The surface this binder covers, on a DUF2384 domain-containing protein from Emticicia, is a largely hydrophobic patch formed by helices and a proline-containing loop, with charged residues at its edges.

Target: MSEVMFLLFNQSVKNQSDLIELARTGIPKNAVVKMAKQLSFSGKELAIIINLSERTLQRYPDNKKLEKTASEKAIQLAKLYERGSEVWGDLERFKGWMRHPNPFLGSKTPLEILDTNFGFEMVLDEIGRIEHGILA

Starting minibinder, 81 residues: MIEKIIKDIEKIIRLIRALKANTAYLARLIREAPNYPPGSGARLRQDQKIIQTDYLIQVFSDLLPGFLERLRRHIRQYLAQ

Predicted starting complex, target first:
């Protein structure tokens, strides 16, 4: 189930309407930072993925709600890791895969291309290819 | 629930089949690689397939402990109900 999503939202997320509402309301900085710690992201890595400068993120008060776009990126990141944890059967093994050079991604790590929407799509496609290869 | 256990076992069986198939394919790729001139585009593509297939074997091998641990957890949950 959504342990990563629970960390991000401090509640269970049951459907897509809940996710839309949370993105519109905004996710508190402290929730996103807590999620990042559980996923082993540095502050710099988190800032790049949610498209904020590290300085801007550091200056936010802990209870500040992130902007809609940054909140959507945080939700996408949580969903990606939730899915990857399910496909790998283990969050720690999936975290390792995200940091390992991938010859299908031009020898880049999945983590280092999450700074763009195209990179997110490529990583999700890779997770799907691996998942379908198991099922096939 | 017993259905989760059956699904876990089915995934493990498919993973083992994928490992067997990719291992056989890798052996063929390595055996056939000398048929292509060193430095040719055909040899480069063959070498890329070897690298990619070896990577997939490593990924599938890394998945197996995780699915076995998940299976064990589901069995314990079923027995505890």
């Amino acid at each position: 189930m959504s342990e990563v999503m629970f960390l991000l939202f401090n509640q269970s997320v049951k459907n897509q309407s809940d996710l839309i509402e949370l993105a519109r309301t905004g996710i508190p900085k402290n929730a996103v930072v807590k999620m990042a710690k559980q996923l082993s992201f540095s502050g710099k890595e988190l800032a790049i993925i949610i498209n904020l400068s590290e300085r801007t993120l550091q200056r936010y008060p802990d209870n500040k709600k992130l902007e809609k776009t940054a909140s959507e990126k945080a939700i996408q990141l949580a969903k990606l890791y939730e899915r990857g944890s399910e496909v790998w059967g283990d969050l720690e093994r999936f975290k390792g895969w995200m940091r390992h050079p991938n010859p299908f991604l031009g020898s880049k790590t999945p983590l280092e291309i999450l700074d763009t929407n195209f990179g997110f799509e490529m990583v999700l496609d890779e997770i799907g290819r691996i998942e379908h290869g198991i099922l096939a | 629930m017993i259905e989760k256990i059956i699904k876990d076992i089915e995934k493990i069986i498919r993973l083992i089949r994928a490992l067997k198939a990719n291992t056989a394919y890798l052996a063929r790729l390595i055996r056939e690689a000398p048929n292509y001139p060193p430095g040719s585009g055909a040899r480069l593509r063959q070498d890329q397939k070897i690298i990619q297939t070896d990577y997939l074997i490593q990924v599938f091998s890394d998945l197996l402990p995780g699915f076995l641990e998940r299976l064990r957890r589901h069995i314990r949950q079923y027995l505890a109900q």

All structures and changes in binding here are predictions, not measurements. The binder starts out docked through helix 2, and each variant is built on and compared with the incumbent, the best design so far. Below, residues numbered 86 or higher are the target's, and lower numbers are the binder's.

The first variant pairs p.Gln52Glu with p.Leu56Ala in helix 2, where Gln52 rests on target Pro103 and Phe104, and Leu56 on Phe104. It is predicted to bind better and becomes the incumbent. Glu52 keeps both contacts, while Ala56, Tyr55 and Phe60 now reach Leu135. The smaller alanine may make room, though either mutation could be responsible.

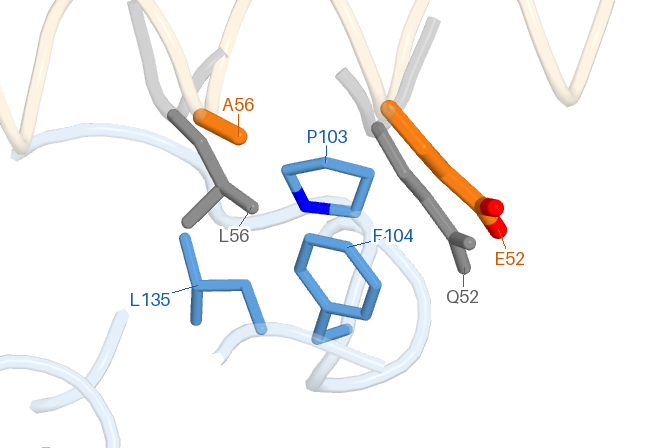
p.Gln52Glu and p.Leu56Ala by target Pro103, Phe104 and Leu135, with old side chains gray, new ones orange and target residues blue. Dashes in these pictures mark polar contacts in a single prediction; the description keeps to bonds found in a majority of the models.

Next, p.Glu52Tyr changes that loop contact, and p.Phe67Lys replaces a helix 2 ring that grazes Val87 and Glu131. The pair comes out behind in the prediction. Tyr52 retains the loop contacts and Lys67 brushes Val87, but helix 1 loses contacts with Glu131, His132 and Gly133, suggesting a shifted binder.

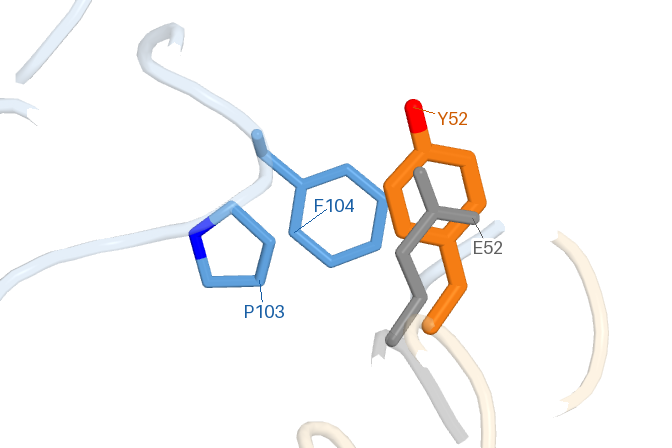
p.Glu52Tyr beside target Pro103 and Phe104.

Arg14 in helix 1 leans on target His132, and Val59 in helix 2 on Ile130 and Leu135. With p.Arg14Met and p.Val59Phe, the design is predicted to bind far more weakly. No reliable pose emerges; phenylalanine may be too bulky for valine's place.

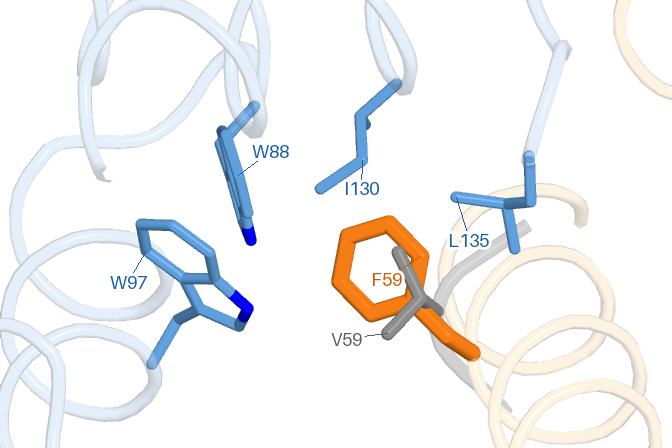
p.Val59Phe among target Trp88, Trp97, Ile130 and Leu135.

p.Tyr55Gln and p.Phe60Tyr alter two helix 2 aromatics. Tyr55 hydrogen-bonds to Trp97 and Asn102 and lies along the target loop, while Phe60 covers Ile130, Gly133, Ile134 and Leu135. This variant is predicted to bind much worse. Its pose is uncertain, but losing one ring and adding a hydroxyl against nonpolar surface are both plausible costs.

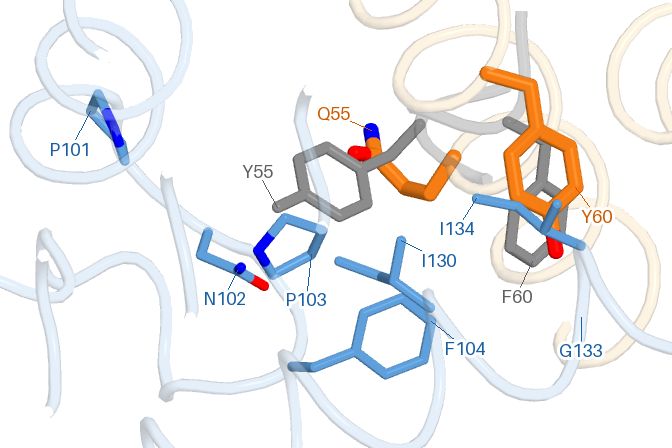
p.Tyr55Gln and p.Phe60Tyr near target Asn102, Phe104, Ile130 and Ile134.

Another variant combines p.Arg14Glu, at the His132 contact, with p.Tyr55Ala, at the loop. It falls far behind in the prediction, again without a dependable pose. Alanine can supply neither tyrosine's hydrogen bonds nor its broad face, though the charge reversal could also contribute.

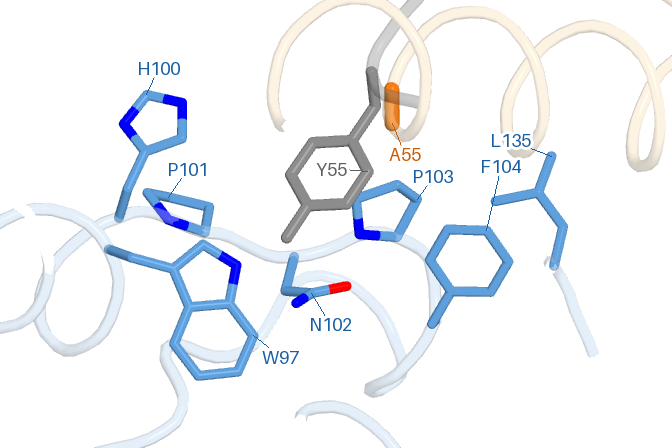
p.Tyr55Ala by target Trp97, Asn102, Pro103 and Phe104.

On its own, p.Lys11His replaces a helix 1 lysine that forms a salt bridge with target Glu131. Predicted binding is essentially unchanged. His11 only skims Glu131 and His132, so that bridge seems to be worth little.

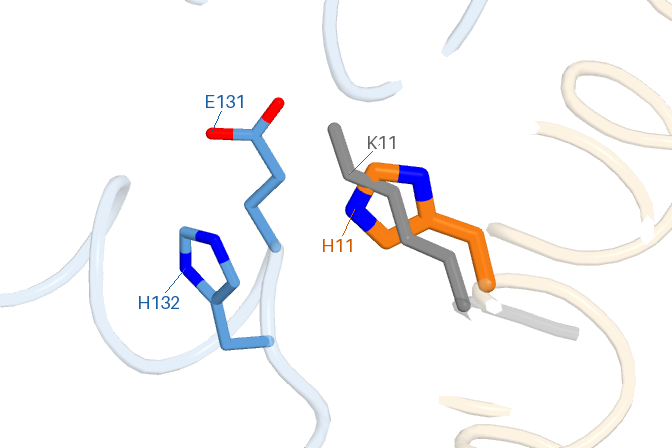
p.Lys11His beside target Glu131 and His132.

With p.Glu52Met and p.Ala56Leu, the residues touching Pro103 and Phe104 (Glu52) and Leu135 (Ala56) both change. Together they are predicted to weaken binding. Both new side chains settle on Phe104, and Tyr55 loses Leu135. Extra hydrophobic bulk here may disturb how the helix sits.

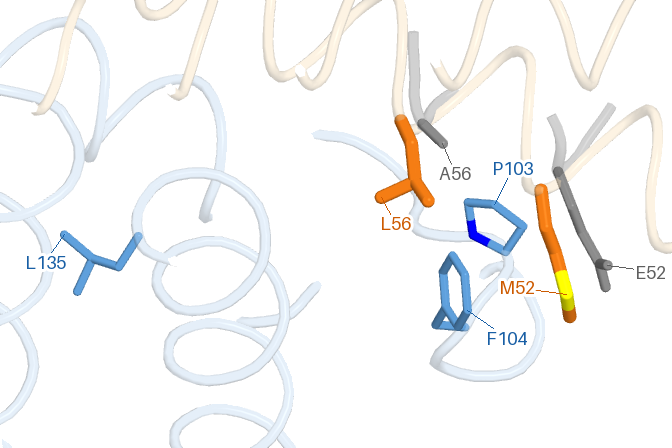
p.Glu52Met and p.Ala56Leu near target Pro103, Phe104 and Leu135.

p.Tyr55Trp and p.Phe60Tyr revisit the loop-binding tyrosine and the phenylalanine over Ile130 and its neighbors. The result is predicted to bind far worse. Trp55 still packs against the loop but lacks the hydrogen bonds, and Tyr60 loses Ile130 and Ile134. Aromatic character alone is apparently insufficient at one or both sites.

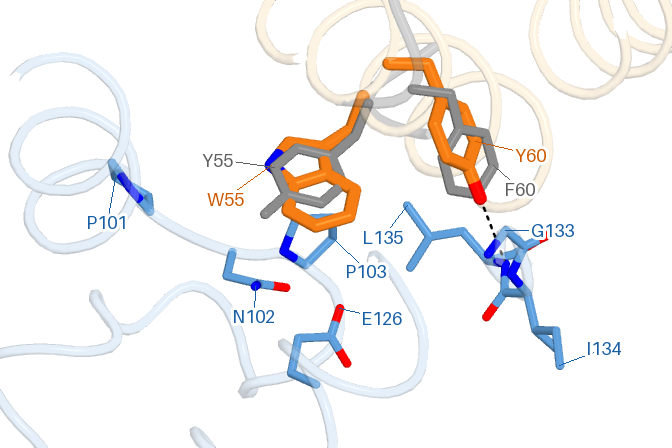
p.Tyr55Trp and p.Phe60Tyr by target Asn102, Pro103, Gly133 and Leu135.

Then come p.Glu52Ile, facing Pro103 and Phe104, and p.Val59Met, facing Ile130 and Leu135. These are predicted to weaken binding greatly, and the binder cannot be placed with confidence. A longer residue at 59 may again crowd the interface, although that mutation is not isolated.

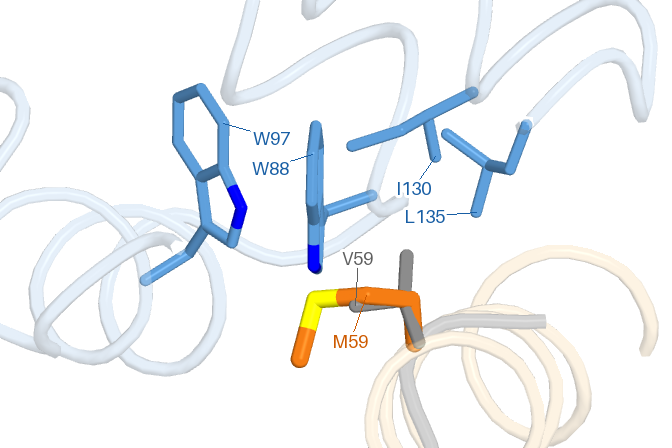
p.Val59Met among target Trp88, Trp97, Ile130 and Leu135.

Leu15 in helix 1 has no consistent target contact, whereas Glu52 lies against the loop. The variant with p.Leu15Lys and p.Glu52Arg is predicted to bind more weakly. Lys15 hydrogen-bonds to the Glu131 backbone and Arg52 keeps the loop contacts. However, Phe60 loses Ile134 and binder Glu69 approaches target Asp90, so poorer packing and repulsion may outweigh the gain.

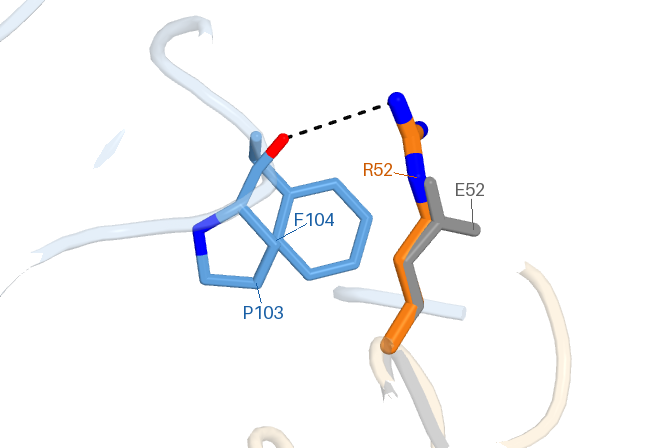
p.Glu52Arg beside target Pro103 and Phe104.

p.Arg14Tyr and p.Glu52Lys change the residues resting on His132 and on the loop, respectively. This pair comes out behind in the prediction. Tyr14 hydrogen-bonds to the backbone of His132 and Gly133, and Lys52 stays on the loop, while Tyr55 loses Leu135 and Ala18 loses Gly133. These exchanges do not clearly explain the decline.

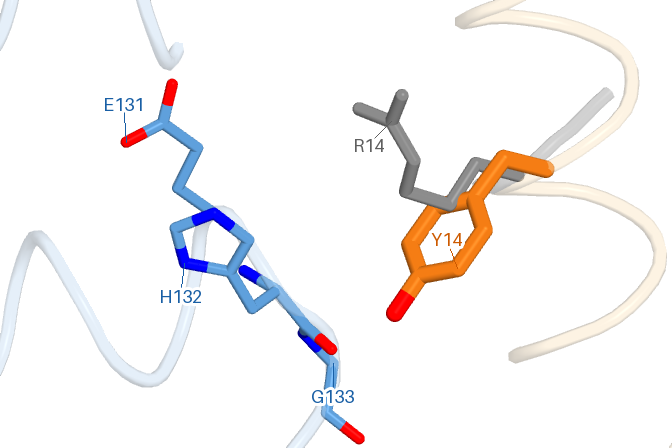
p.Arg14Tyr near target Glu131, His132 and Gly133, with the old binder laid onto the new pose.

p.Leu15Met alters the uninvolved leucine, and p.Leu63Phe a helix 2 residue nestled against Val87, Trp88 and Ile130. The design is predicted to bind much more weakly. Met15 makes no lasting contact and Phe63 keeps the same partners, so the contacts offer no explanation, though the ring may fit poorly.

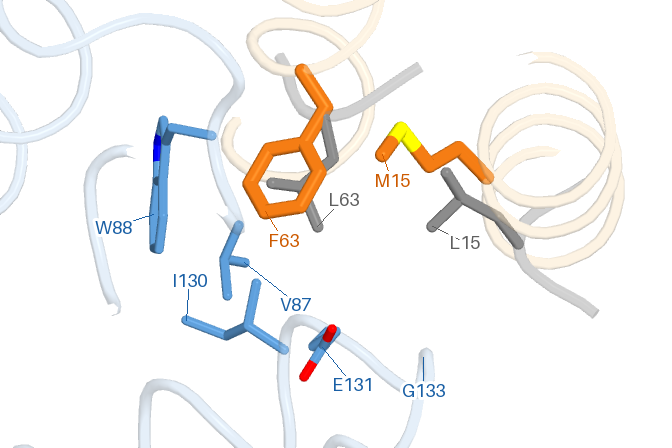
p.Leu63Phe and p.Leu15Met with target Val87, Trp88, Ile130 and Glu131.

The single mutation p.Ala56Gln replaces the alanine touching Leu135. It is predicted to strengthen binding, making this the incumbent. Gln56 hydrogen-bonds to target Arg129, a good partner for its amide oxygen. The interface also rearranges: Leu15 and Leu63 gain Ile134 and Phe67 gains Trp88, while helix 1 gives up Glu131, His132 and Gly133. Both the bond and the repacking probably help.

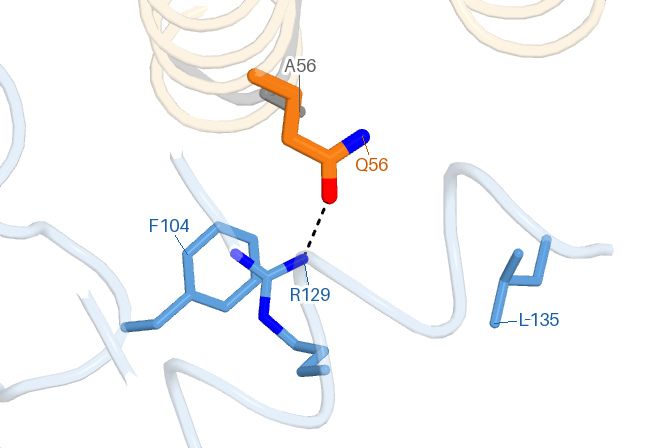
p.Ala56Gln by target Phe104, Arg129 and Leu135.

p.Tyr25His, at a helix 1 site with no regular target contact, is combined with p.Gln56Leu, at the Arg129 partner. The variant is predicted to bind worse. His25 is likewise unengaged, and Leu56 returns to Phe104, so the lost hydrogen bond is the likely cost.

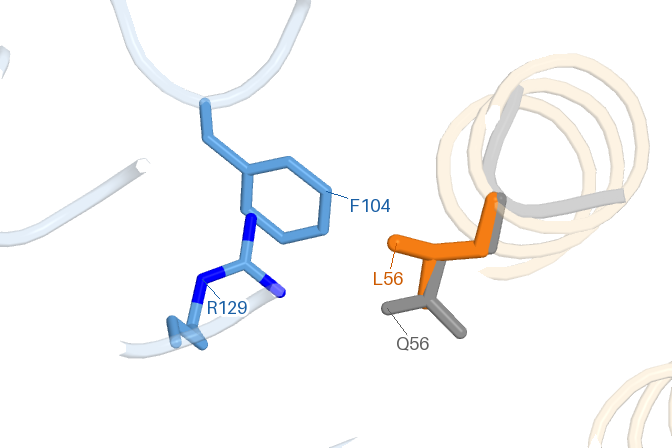
p.Gln56Leu near target Phe104 and Arg129.

p.Tyr55Val changes only the tyrosine that bonds to Trp97 and Asn102 and packs along the loop. It comes out far behind in the prediction. Val55 still touches Pro103 and Phe104 but makes neither hydrogen bond. New links from Arg14 to the Leu135 backbone and from Arg70 to Glu86 do not compensate, which points to Tyr55 as an anchor.

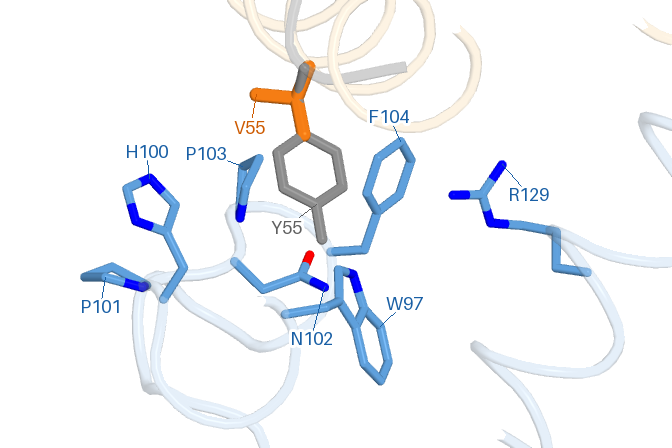
p.Tyr55Val by target Trp97, Asn102, Pro103 and Phe104.

Now p.Tyr25His appears alone, at its site off the interface. Predicted binding stays about level, and His25 finds no steady partner. This supports blaming p.Gln56Leu for the earlier pair's decline.

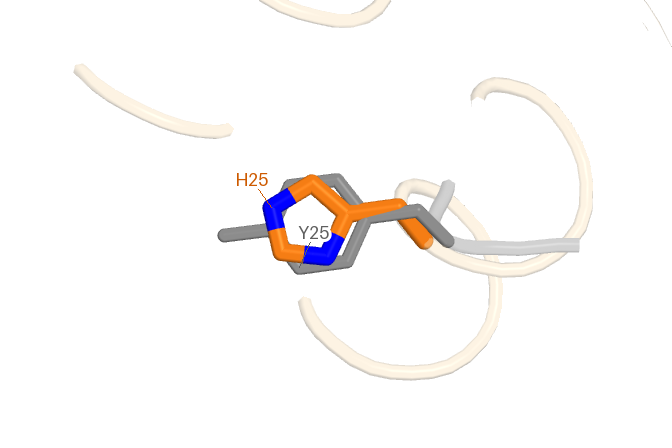
p.Tyr25His, with no target residue close enough to draw.

Leu63 and Phe67 both rest on target Trp88 and Ile134. The variant carrying p.Leu63Ile and p.Phe67Tyr is predicted to bind more tightly and becomes the incumbent. Ile63 keeps both partners, while Tyr67 lies along Val87, Trp88 and Gly89 and hydrogen-bonds to the Val87 backbone. Val59 also gains Trp88, Lys11 pairs with Glu86, and Arg14 bonds to the Leu135 backbone. The added hydroxyl is an attractive explanation, but the two mutations cannot be separated.

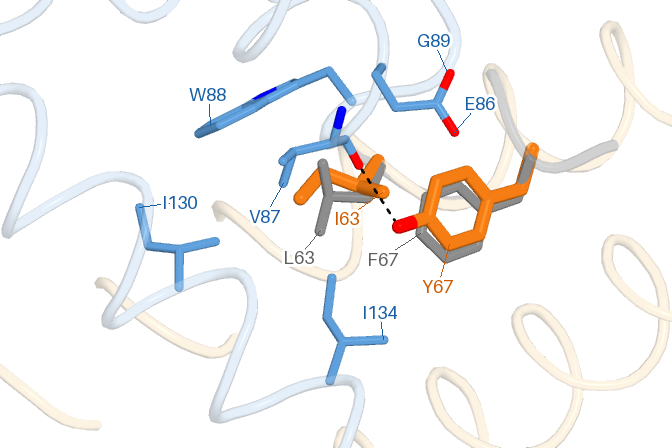
p.Phe67Tyr and p.Leu63Ile near target Val87, Trp88, Gly89 and Ile134.

That variant is the best overall. It differs from the start by p.Gln52Glu, p.Leu56Gln, p.Leu63Ile and p.Phe67Tyr, has a confidently modelled interface, and is predicted to bind far better than the starting design.

Final sequence: MIEKIIKDIEKIIRLIRALKANTAYLARLIREAPNYPPGSGARLRQDQKIIETDYQIQVFSDILPGYLERLRRHIRQYLAQ

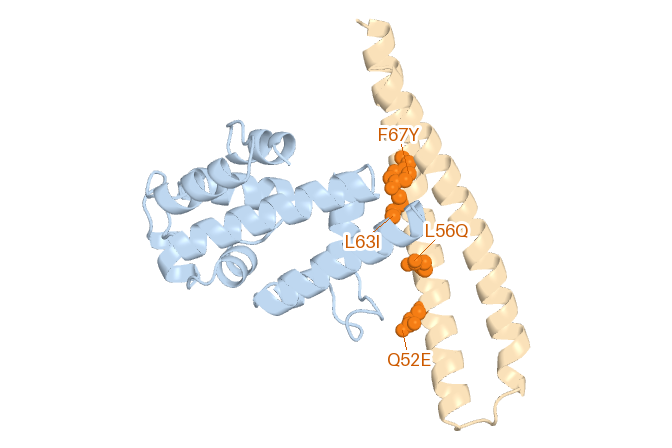
The final complex, target pale blue and binder pale orange, with side chains that differ from the start as orange spheres.

Against this target, the predictions favor a closely fitted hydrophobic center with well-placed hydrogen bonds around it. The firmest evidence is for tyrosine at binder position 55, bonding to Trp97 and Asn102, and glutamine at 56, reaching Arg129. Paired mutations give softer support for Val59, Phe60 and Ile63 over Trp88, Ile130 and Ile134, for Tyr67 at the Val87 backbone, and for Glu52 beside Phe104. Histidine is tolerated at 25, as it was at 11 in an earlier pose.

The predictions argue against replacing Tyr55 or putting leucine at 56 and, less certainly, against larger residues at 59, an aromatic at 63 or a hydroxyl at 60. Extra contacts at the edge are unlikely to make up for disturbing these positions.